# A helical binder for a Planctomycetota nucleotidyltransferase

A phenylalanine sat in the middle of the modelled binding site on this nucleotidyltransferase family protein from Planctomycetota, with a histidine and a leucine along the same helical stretch. All structures and rankings here were computed, and no binding was measured.

Target sequence: MTSAQKAYIMLGKESLWHVATRCHELFDSAKIPYSIAGGVAVCLHGYQRNTTDIGLIIQANDSQRVRETLVHAGFEWLPEKVEFHSPDGIAIQFLIAGHLAGKHAEVRIPEPTGELNVEHKEGLNVVRLSRLIEMKIACGTGSLRRTHKDFADVVELIAIRQLDPSFARHLHKSLRKTFKELVRVANDNQS

Starting binder sequence: MSELERLLKELEKELSENPEFSEEFFEPFEEAISGSGGGDPRIERSIRILLLSIRIKIRRERRER

Here is the predicted structure of the unmutated complex.
């Protein structure tokens, strides 16, 4: 049993893991590039926290193929929520590569291709750690509550992955100061 | 003065200087202080994150003007 898979079992989220795996099988079979973002990505990078939906990055020109693939497999499109639901009731939301990572964000959503953007973990394609951290720091469209949650995720990832300030070299230049501030927060109460 | 007291003073100062955040403030603050198992270090960590979040939101609002 893998560490993220084990974490979802312990959190009572077996359906979430199974739906993520099903999405991988469908997209891999259809040759559609994708990467996992959001809370499942946080878990795959080592911070096991509760999450309720699956966020996927896709390319804009694949949007129709993605919809057709999921509908054929029994997923339901919910236009008022702009998301799909699996047969198990798990929400799947999409981010479009190349769009801003939020209103007035400093970075764009990364392509779901390339070693600088994607890692393979536990049988799933997940956004690379540096790109995930960029998107959470950039949080340009969030409420204060959303910003606080995203920064807390980054602080936990820094601690779990033992990141030091030099990791900032992998981030967009405009985000490096904020990242280093978050490293200091992660380190302040080590005993 | 304890580190937590210092952090709370900084937070109060940010809110007094930026009252437009008062509506958004209380829920994240309540979450920050209630998530502690009674330990000052966990509360301090949460309050530092909240302070940074507020400061970043202030910078972004000034940029949008």
């Amino acid at each position: 049993m893998t560490s993220a898979q084990k974490a979802y079992i312990m959190l009572g989220k077996e359906s979430l893991w199974h739906v993520a795996t099903r999405c991988h099988e469908l997209f891999d079979s259809a040759k559609i590039p994708y990467s996992i973002a959001g809370g499942v990505a946080v878990c795959l990078h080592g911070y096991q926290r509760n999450t309720t939906d699956i966020g996927l990055i896709i390319q804009a020109n694949d949007s129709q193929r993605v919809r057709e693939t999921l509908v054929h497999a029994g997923f339901e499109w919910l236009p008022e929520k702009v998301e799909f639901h699996s047969p198990d009731g798990i929400a799947i939301q999409f981010l479009i590569a190349g769009h801003l990572a939020g209103k007035h964000a400093e970075v764009r959503i990364p392509e779901p291709t390339g070693e600088l953007n994607v890692e393979h973990k536990e049988g799933l394609n997940v956004v690379r750690l540096s790109r995930l951290i960029e998107m959470k720091i950039a949080c340009g469209t969030g409420s204060l509550r959303r910003t606080h949650k995203d920064f807390a995720d980054v602080v936990e990832l820094i601690a779990i992955r033992q990141l030091d300030p030099s990791f900032a070299r992998h981030l967009h230049k405009s985000l490096r100061k904020t990242f280093k501030e978050l490293v200091r927060v992660a380190n302040d109460n080590q005993s | 003065m304890s580190e937590l007291e210092r952090l709370l003073k900084e937070l109060e100062k940010e809110l007094s200087e930026n009252p437009e955040f008062s509506e958004e403030f209380f829920e994240p603050f309540e979450e920050a202080i209630s998530g502690s198992g009674g330990g000052d270090p966990r509360i301090e960590r949460s309050i530092r994150i909240l302070l940074l979040s507020i400061r970043i939101k202030i910078r972004r609002e000034r940029r949008e003007r």

Below, residues numbered up to 65 are the binder's, and those above 100 are the target's. The binder's third helix lay across Phe151 and His148, while its second met Leu144 and Arg145. Each step made substitutions in the template, meaning the best design up to that point, and was compared with it.

## The Leu144 edge and the Phe151 face

Step 1 was P28D+R60V. The binder's Pro28 had rested on Leu144 and Arg145, and Arg60 had hydrogen-bonded to the backbone of Ile137. The variant ranked far worse and could not be placed reliably on the target. Valine cannot make that side-chain bond, and aspartate is a poor partner for leucine, so either could have contributed.

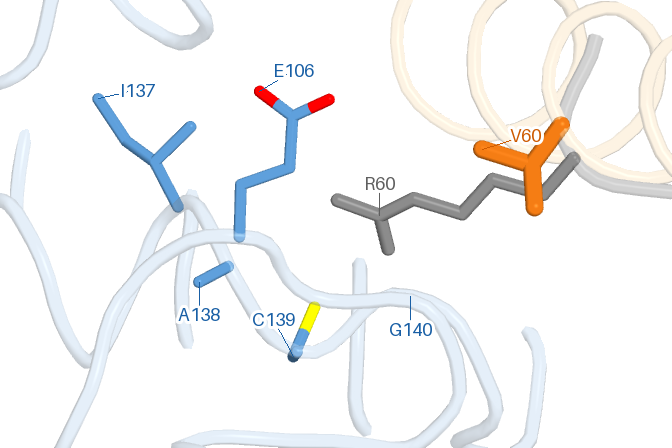
R60V near target Ile137, Ala138 and Cys139, with the old side chain gray, the new one orange and target residues blue. Only one of the repeated predictions is pictured each time, with dashes for its possible hydrogen bonds; a bond that most other predictions lack is treated as absent in the text.

In step 2, I56Q replaced an isoleucine that lay against Phe151. It ranked worse, with no dependable binding position. A polar amide probably covered the aromatic ring less well than a hydrocarbon side chain.

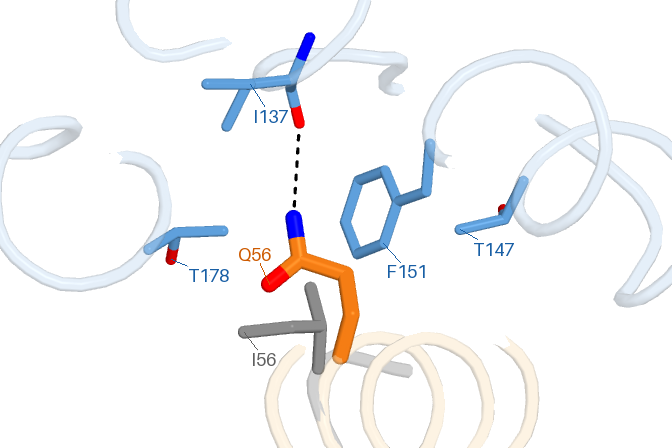
I56Q with target Ile137, Thr147, Phe151 and Thr178.

Step 3 combined E27D+P28W+I49S+L50H. Glu27 had formed a salt bridge with Arg145, and Pro28 had touched Leu144 and Arg145. Ile49 had spanned His148, Phe151, Ala152, Val155 and Val185, while Leu50 had met Leu144 and His148. The result ranked far worse, and its placement was uncertain. Shrinking the central Ile49 to a polar serine was a plausible cause, though it was not tested alone.

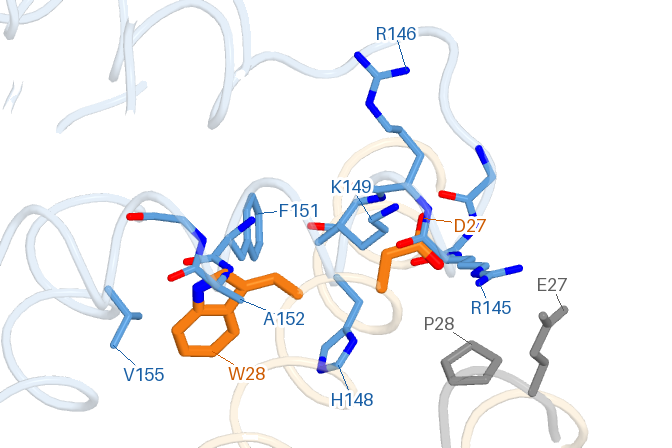
P28W and E27D, overlaid on the template's pose, near target Leu144, Arg145 and His148.

Step 4 made E24Y+F25Y+E27D+R48Q. Glu24 had lain against Leu144 and hydrogen-bonded to its backbone, and Phe25 had grazed it. Glu27 and Arg48 had formed salt bridges with Arg145 and Asp188 respectively, with Arg48 also covering Val185. This design ranked far worse and had no trustworthy arrangement on the target. Shortening one charged side chain and neutralizing another may have disturbed both ends of the site.

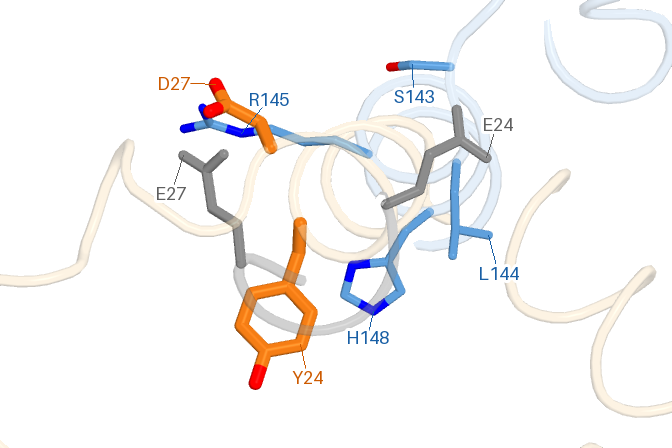
E24Y and E27D, overlaid on the template's pose, near target Ser143, Leu144 and Arg145.

## His148 and the residues around it

Step 5 introduced P28H+P41Y+S46D+E64S. Pro28 had sat on Leu144 and Arg145, Pro41 had touched Asn189, Ser46 had only brushed His148, and Glu64 had hydrogen-bonded to His104. The design ranked better and became the template.

His28 now lay against Arg145 and His148, and Asp46 hydrogen-bonded to His148. Tyr41 reached both Glu156 and Asn189, hydrogen-bonding to the former and making a backbone hydrogen bond with the latter. Arg45 and Arg48 also gained contacts with Asn189. Ser64 had no lasting partner, and the Arg48–Asp188 salt bridge disappeared, as did the packing of Glu27 on Arg145 and Leu50 on His148. The new polar network probably outweighed these losses, but no single substitution could be credited.

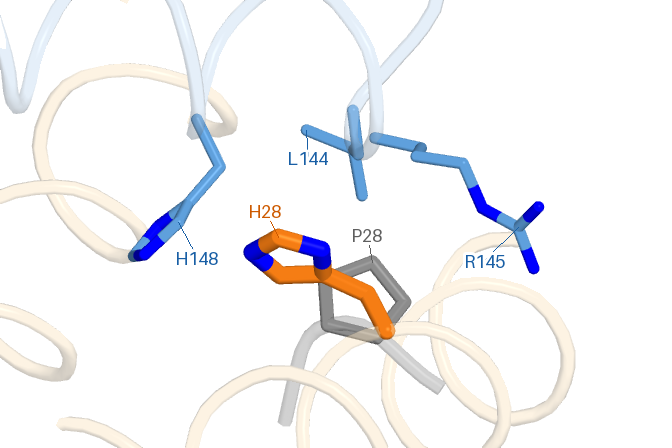
P28H beside target Leu144, Arg145 and His148.

Step 6 repeated I56Q on the new template, where Ile56 still touched Phe151. This time it ranked far worse, again without a reliable placement. The added hydrogen bonds elsewhere apparently could not make up for a polar group beside the ring.

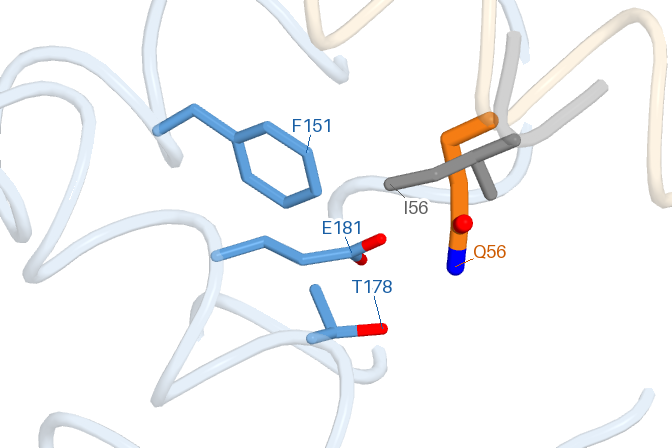
I56Q, overlaid on the template's pose, with target Phe151, Thr178 and Glu181.

Step 7 was E24R+R42Q+I56L+R63I. Glu24 had engaged Leu144 and its backbone, and Ile56 had touched Phe151. Arg42 had no regular partner, and Arg63 had sat near the like-charged Lys177. The variant ranked far worse, leaving its binding position unresolved. Any relief of repulsion was insufficient, perhaps because Arg24 brought a positive charge near Arg145 or because leucine fitted differently at position 56.

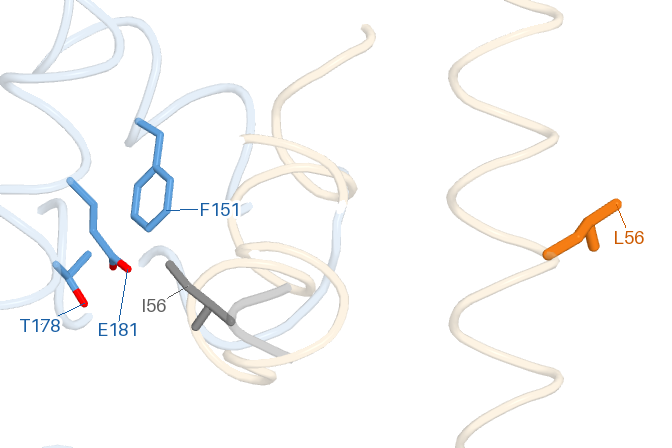
I56L, overlaid on the template's pose, with target Phe151, Thr178 and Glu181.

Step 8, A32T, changed an alanine at the fringe of His148. It ranked worse. Thr32 made no persistent target contact, and Leu50 lost its contact with Leu144. Threonine is bulkier and less suited to helices than alanine, so it may have shifted the binder's own packing.

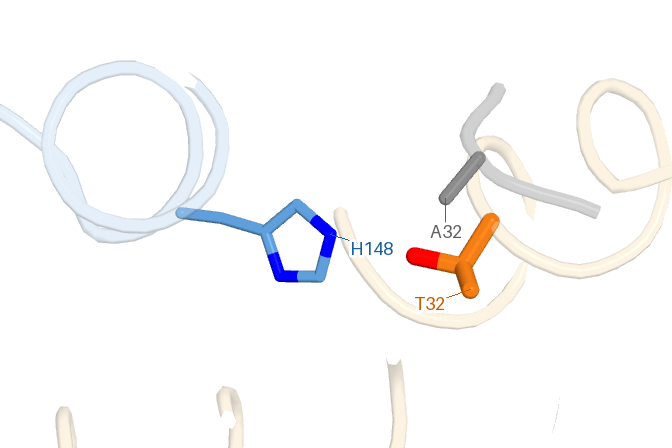
A32T near target His148.

In step 9, E17R+I54L altered Glu17, which had no stable target contact, and Ile54, which had leaned on Leu144. The pair ranked far worse and gave no credible binding geometry. The contacts did not explain so large a drop.

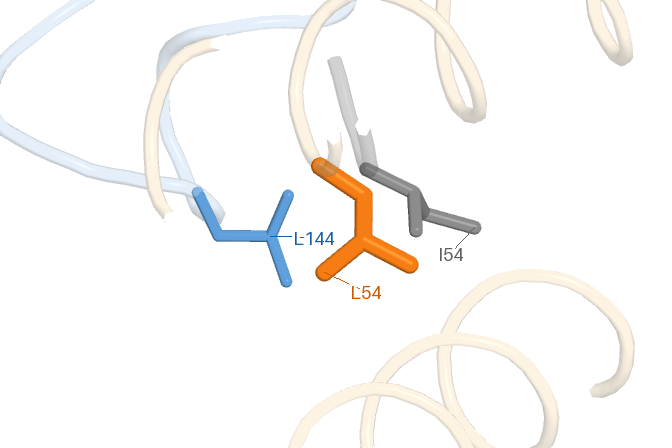
I54L beside target Leu144.

Step 10, S53I, replaced a serine that had touched only Thr147. This substitution ranked better and was carried forward. Ile53 reached Leu144, Thr147, His148 and Phe151 together. Leu50 traded Leu144 for His148, and Ile54 lost Leu144. The branched hydrophobic side chain probably filled space that serine had left open, joining the leucine edge to the aromatic face.

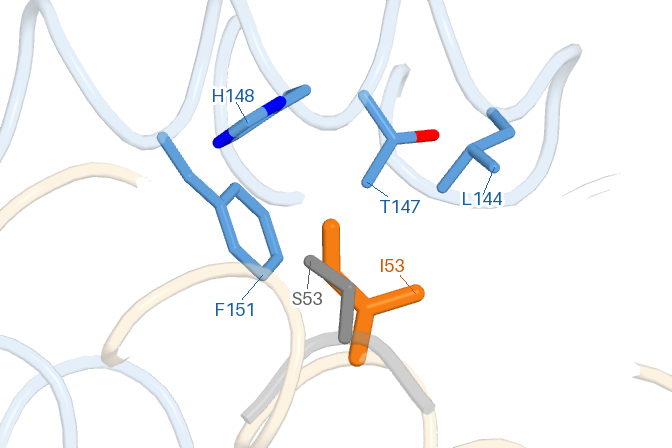
S53I among target Leu144, Thr147, His148 and Phe151.

## From Phe151 to Asn189

Step 11 made R48M+R59V. Arg48 had covered Val185, Asp188 and Asn189, hydrogen-bonding to Asn189 and the Asp188 backbone. Arg59 had lain against Lys177, despite their like charges, and formed a salt bridge with Glu181. The design ranked far worse, and no convincing complex emerged. Neither replacement could supply arginine's polar interactions, which likely mattered more than the repulsion removed.

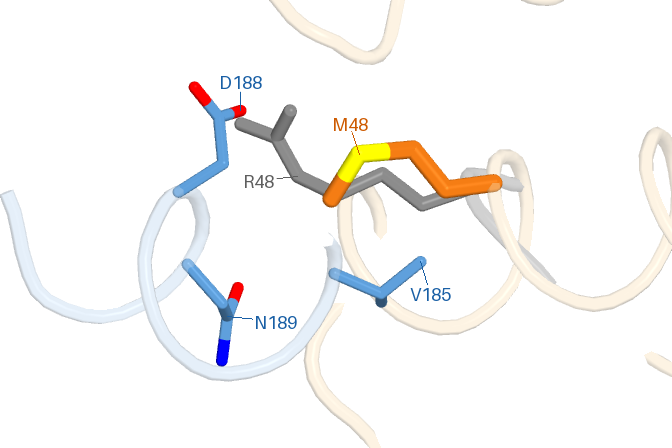
R48M near target Val185, Asp188 and Asn189.

Step 12 paired I53Y+I56L. Ile53 had bridged Leu144, Thr147, His148 and Phe151, and Ile56 had also touched Phe151. The pair ranked far worse. Tyr53 lay against Ser143, Leu144 and Thr147 and hydrogen-bonded to the Leu144 backbone, but no longer reached His148 or Phe151. Leu56 kept its contact with Phe151, while His28, Asp46 and Ile49 each lost an interaction with His148. Tyrosine may have been too large for the space, although leucine's share was not isolated.

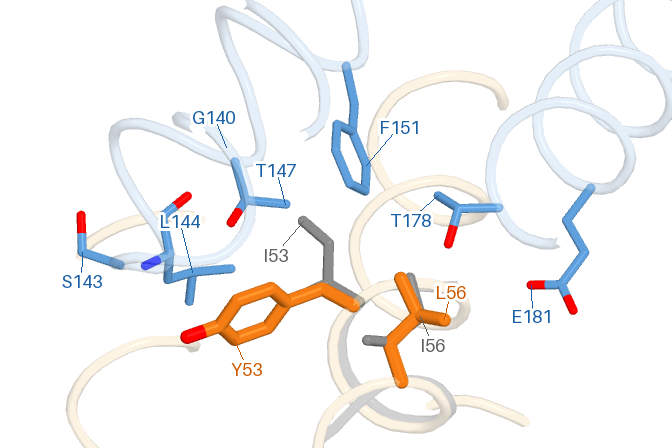
I53Y and I56L with target Ser143, Leu144, Thr147 and Phe151.

Step 13 changed the same Phe151 partner, Ile56, with I56M alone. It ranked about the same, and the template kept isoleucine. Met56 held Phe151 and added Thr178, while Arg59 stopped packing against Lys177. Together with the glutamine results, this suggested that hydrophobic character mattered here and extra reach added little.

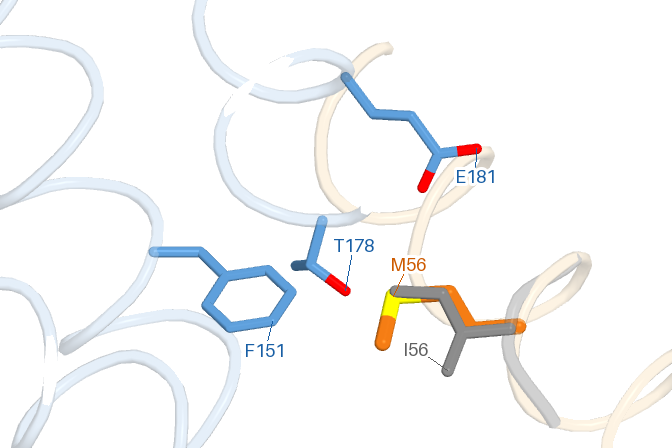
I56M with target Phe151, Thr178 and Glu181.

Step 14 was R48Y+L52I. Arg48 had spanned Val185, Asp188 and Asn189, and Leu52 had nestled among Phe151, Glu181 and Leu182. The variant ranked far worse. Tyr48 kept Val185 and hydrogen-bonded to Arg184, but lost Asp188 and Asn189. Ile52 no longer reached Leu182. Tyr41 also lost Glu156 and its backbone bond with Asn189, and Glu3 came near the like-charged Asp188. The polar network at this end appeared to have loosened.

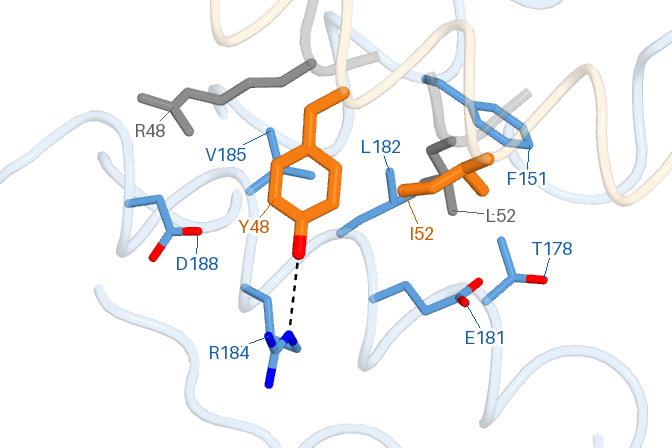
L52I and R48Y with target Phe151, Glu181, Leu182, Arg184, Val185 and Asp188.

## The flanks at Leu144 and Asn189

Step 15, F25N+R48Y, replaced Phe25, which by then rested on Leu144, and Arg48, the partner of Val185, Asp188 and Asn189. It ranked far worse, with an uncertain placement. Losing hydrophobic cover on one flank and arginine's hydrogen bonds on the other could each have contributed.

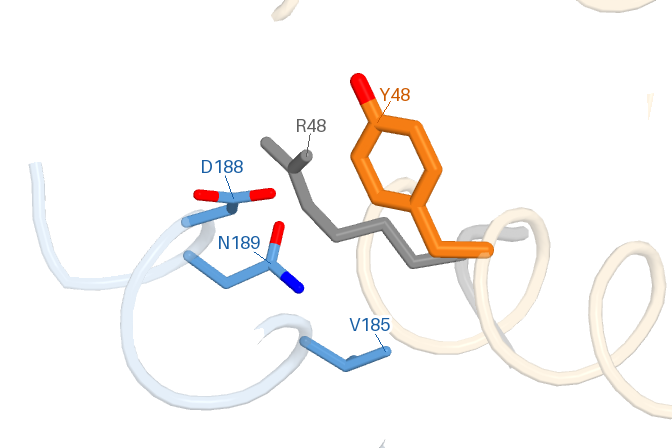
R48Y near target Val185, Asp188 and Asn189.

In step 16, F25M+L50G changed the phenylalanine on Leu144 and the leucine on His148. This pair ranked far worse and could not be docked with confidence. Glycine removes the side chain and tends to destabilize helices, making it a likely suspect, though methionine could also have played a part.

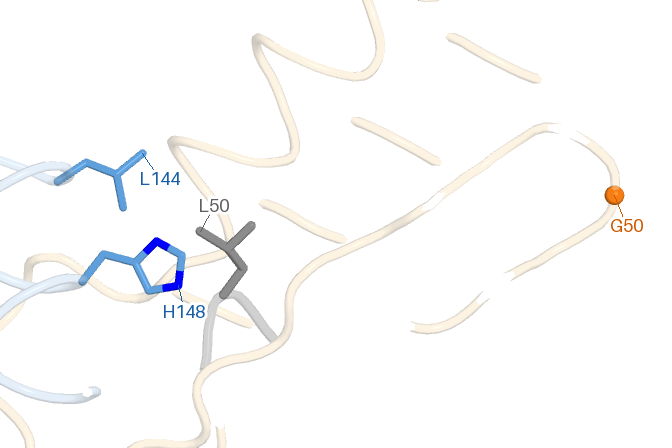
L50G, overlaid on the template's pose, with target Leu144 and His148.

Step 17 made E44Q+K57R. Glu44 had skimmed Asn189, and Lys57 no longer had a consistent target contact. The design ranked better and took over as the template. Gln44 still only skimmed Asn189, while Arg57 lightly touched Gly142, Ser143 and Leu144. Asp46 exchanged a backbone hydrogen bond with His148 for a side-chain one, and Leu50 lost His148. These small shifts did not clearly explain the gain, though removing a negative charge near Asp188 may have helped.

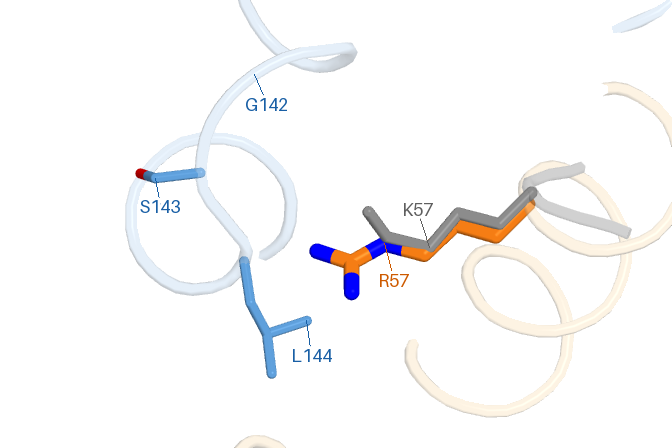
K57R beside target Gly142, Ser143 and Leu144.

Step 18 combined Y41E+R45E+L52N+R57W. Tyr41 and Arg45 had both engaged Glu156 and Asn189, with Arg45 forming a salt bridge to Glu156 and touching Val155. Leu52 had lain on Phe151, Glu181 and Leu182, and Arg57 had brushed Gly142 through Leu144. The variant ranked far worse and lacked a reliable pose. Placing glutamates near Glu156 and an amide on a largely hydrophobic patch were both plausible causes.

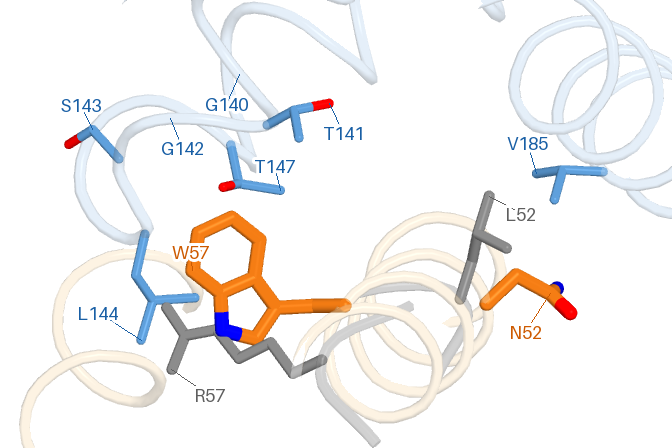
R57W and L52N with target Gly142, Ser143, Leu144, Thr147 and Val185.

## What the site favored

The best design came from step 17 and carried P28H+P41Y+E44Q+S46D+S53I+K57R+E64S. It ranked far better than the start, and its interface was predicted with confidence.

Final binder sequence: MSELERLLKELEKELSENPEFSEEFFEHFEEAISGSGGGDYRIQRDIRILLLIIRIRIRRERRSR

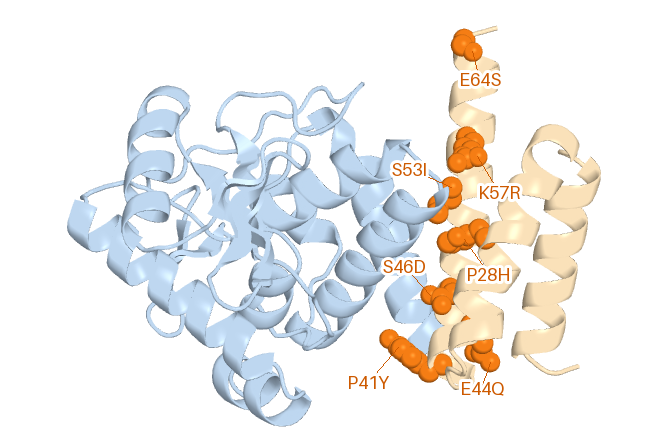
The final complex, with the target pale blue, the binder pale orange and side chains that differ from the start as orange spheres.

The predictions favored a hydrophobic stripe of binder residues Ile49, Leu52, Ile53 and Ile56 over the target's Phe151. Single substitutions gave the clearest evidence: isoleucine outranked serine at position 53, and position 56 accepted isoleucine or methionine but not glutamine. Alanine also outranked threonine at position 32.

Around that stripe, the models favored matched polar partners. The binder's His28 and Asp46 hydrogen-bonded to the target's His148, Tyr41 and Arg45 held Glu156 and Asn189, and Arg48 engaged Asp188 and Asn189. Glu31 and Arg59 formed salt bridges with Arg145 and Glu181 respectively, while Glu24 and Phe25 covered Leu144.

The remaining cautions came only from combined substitutions and were less certain. Every variant that replaced Arg48 or Phe25 ranked far worse. The predictions also argued against polar residues at positions 49 and 52, glycine at 50, a bulky aromatic at 53, and acidic side chains facing the target's Glu156.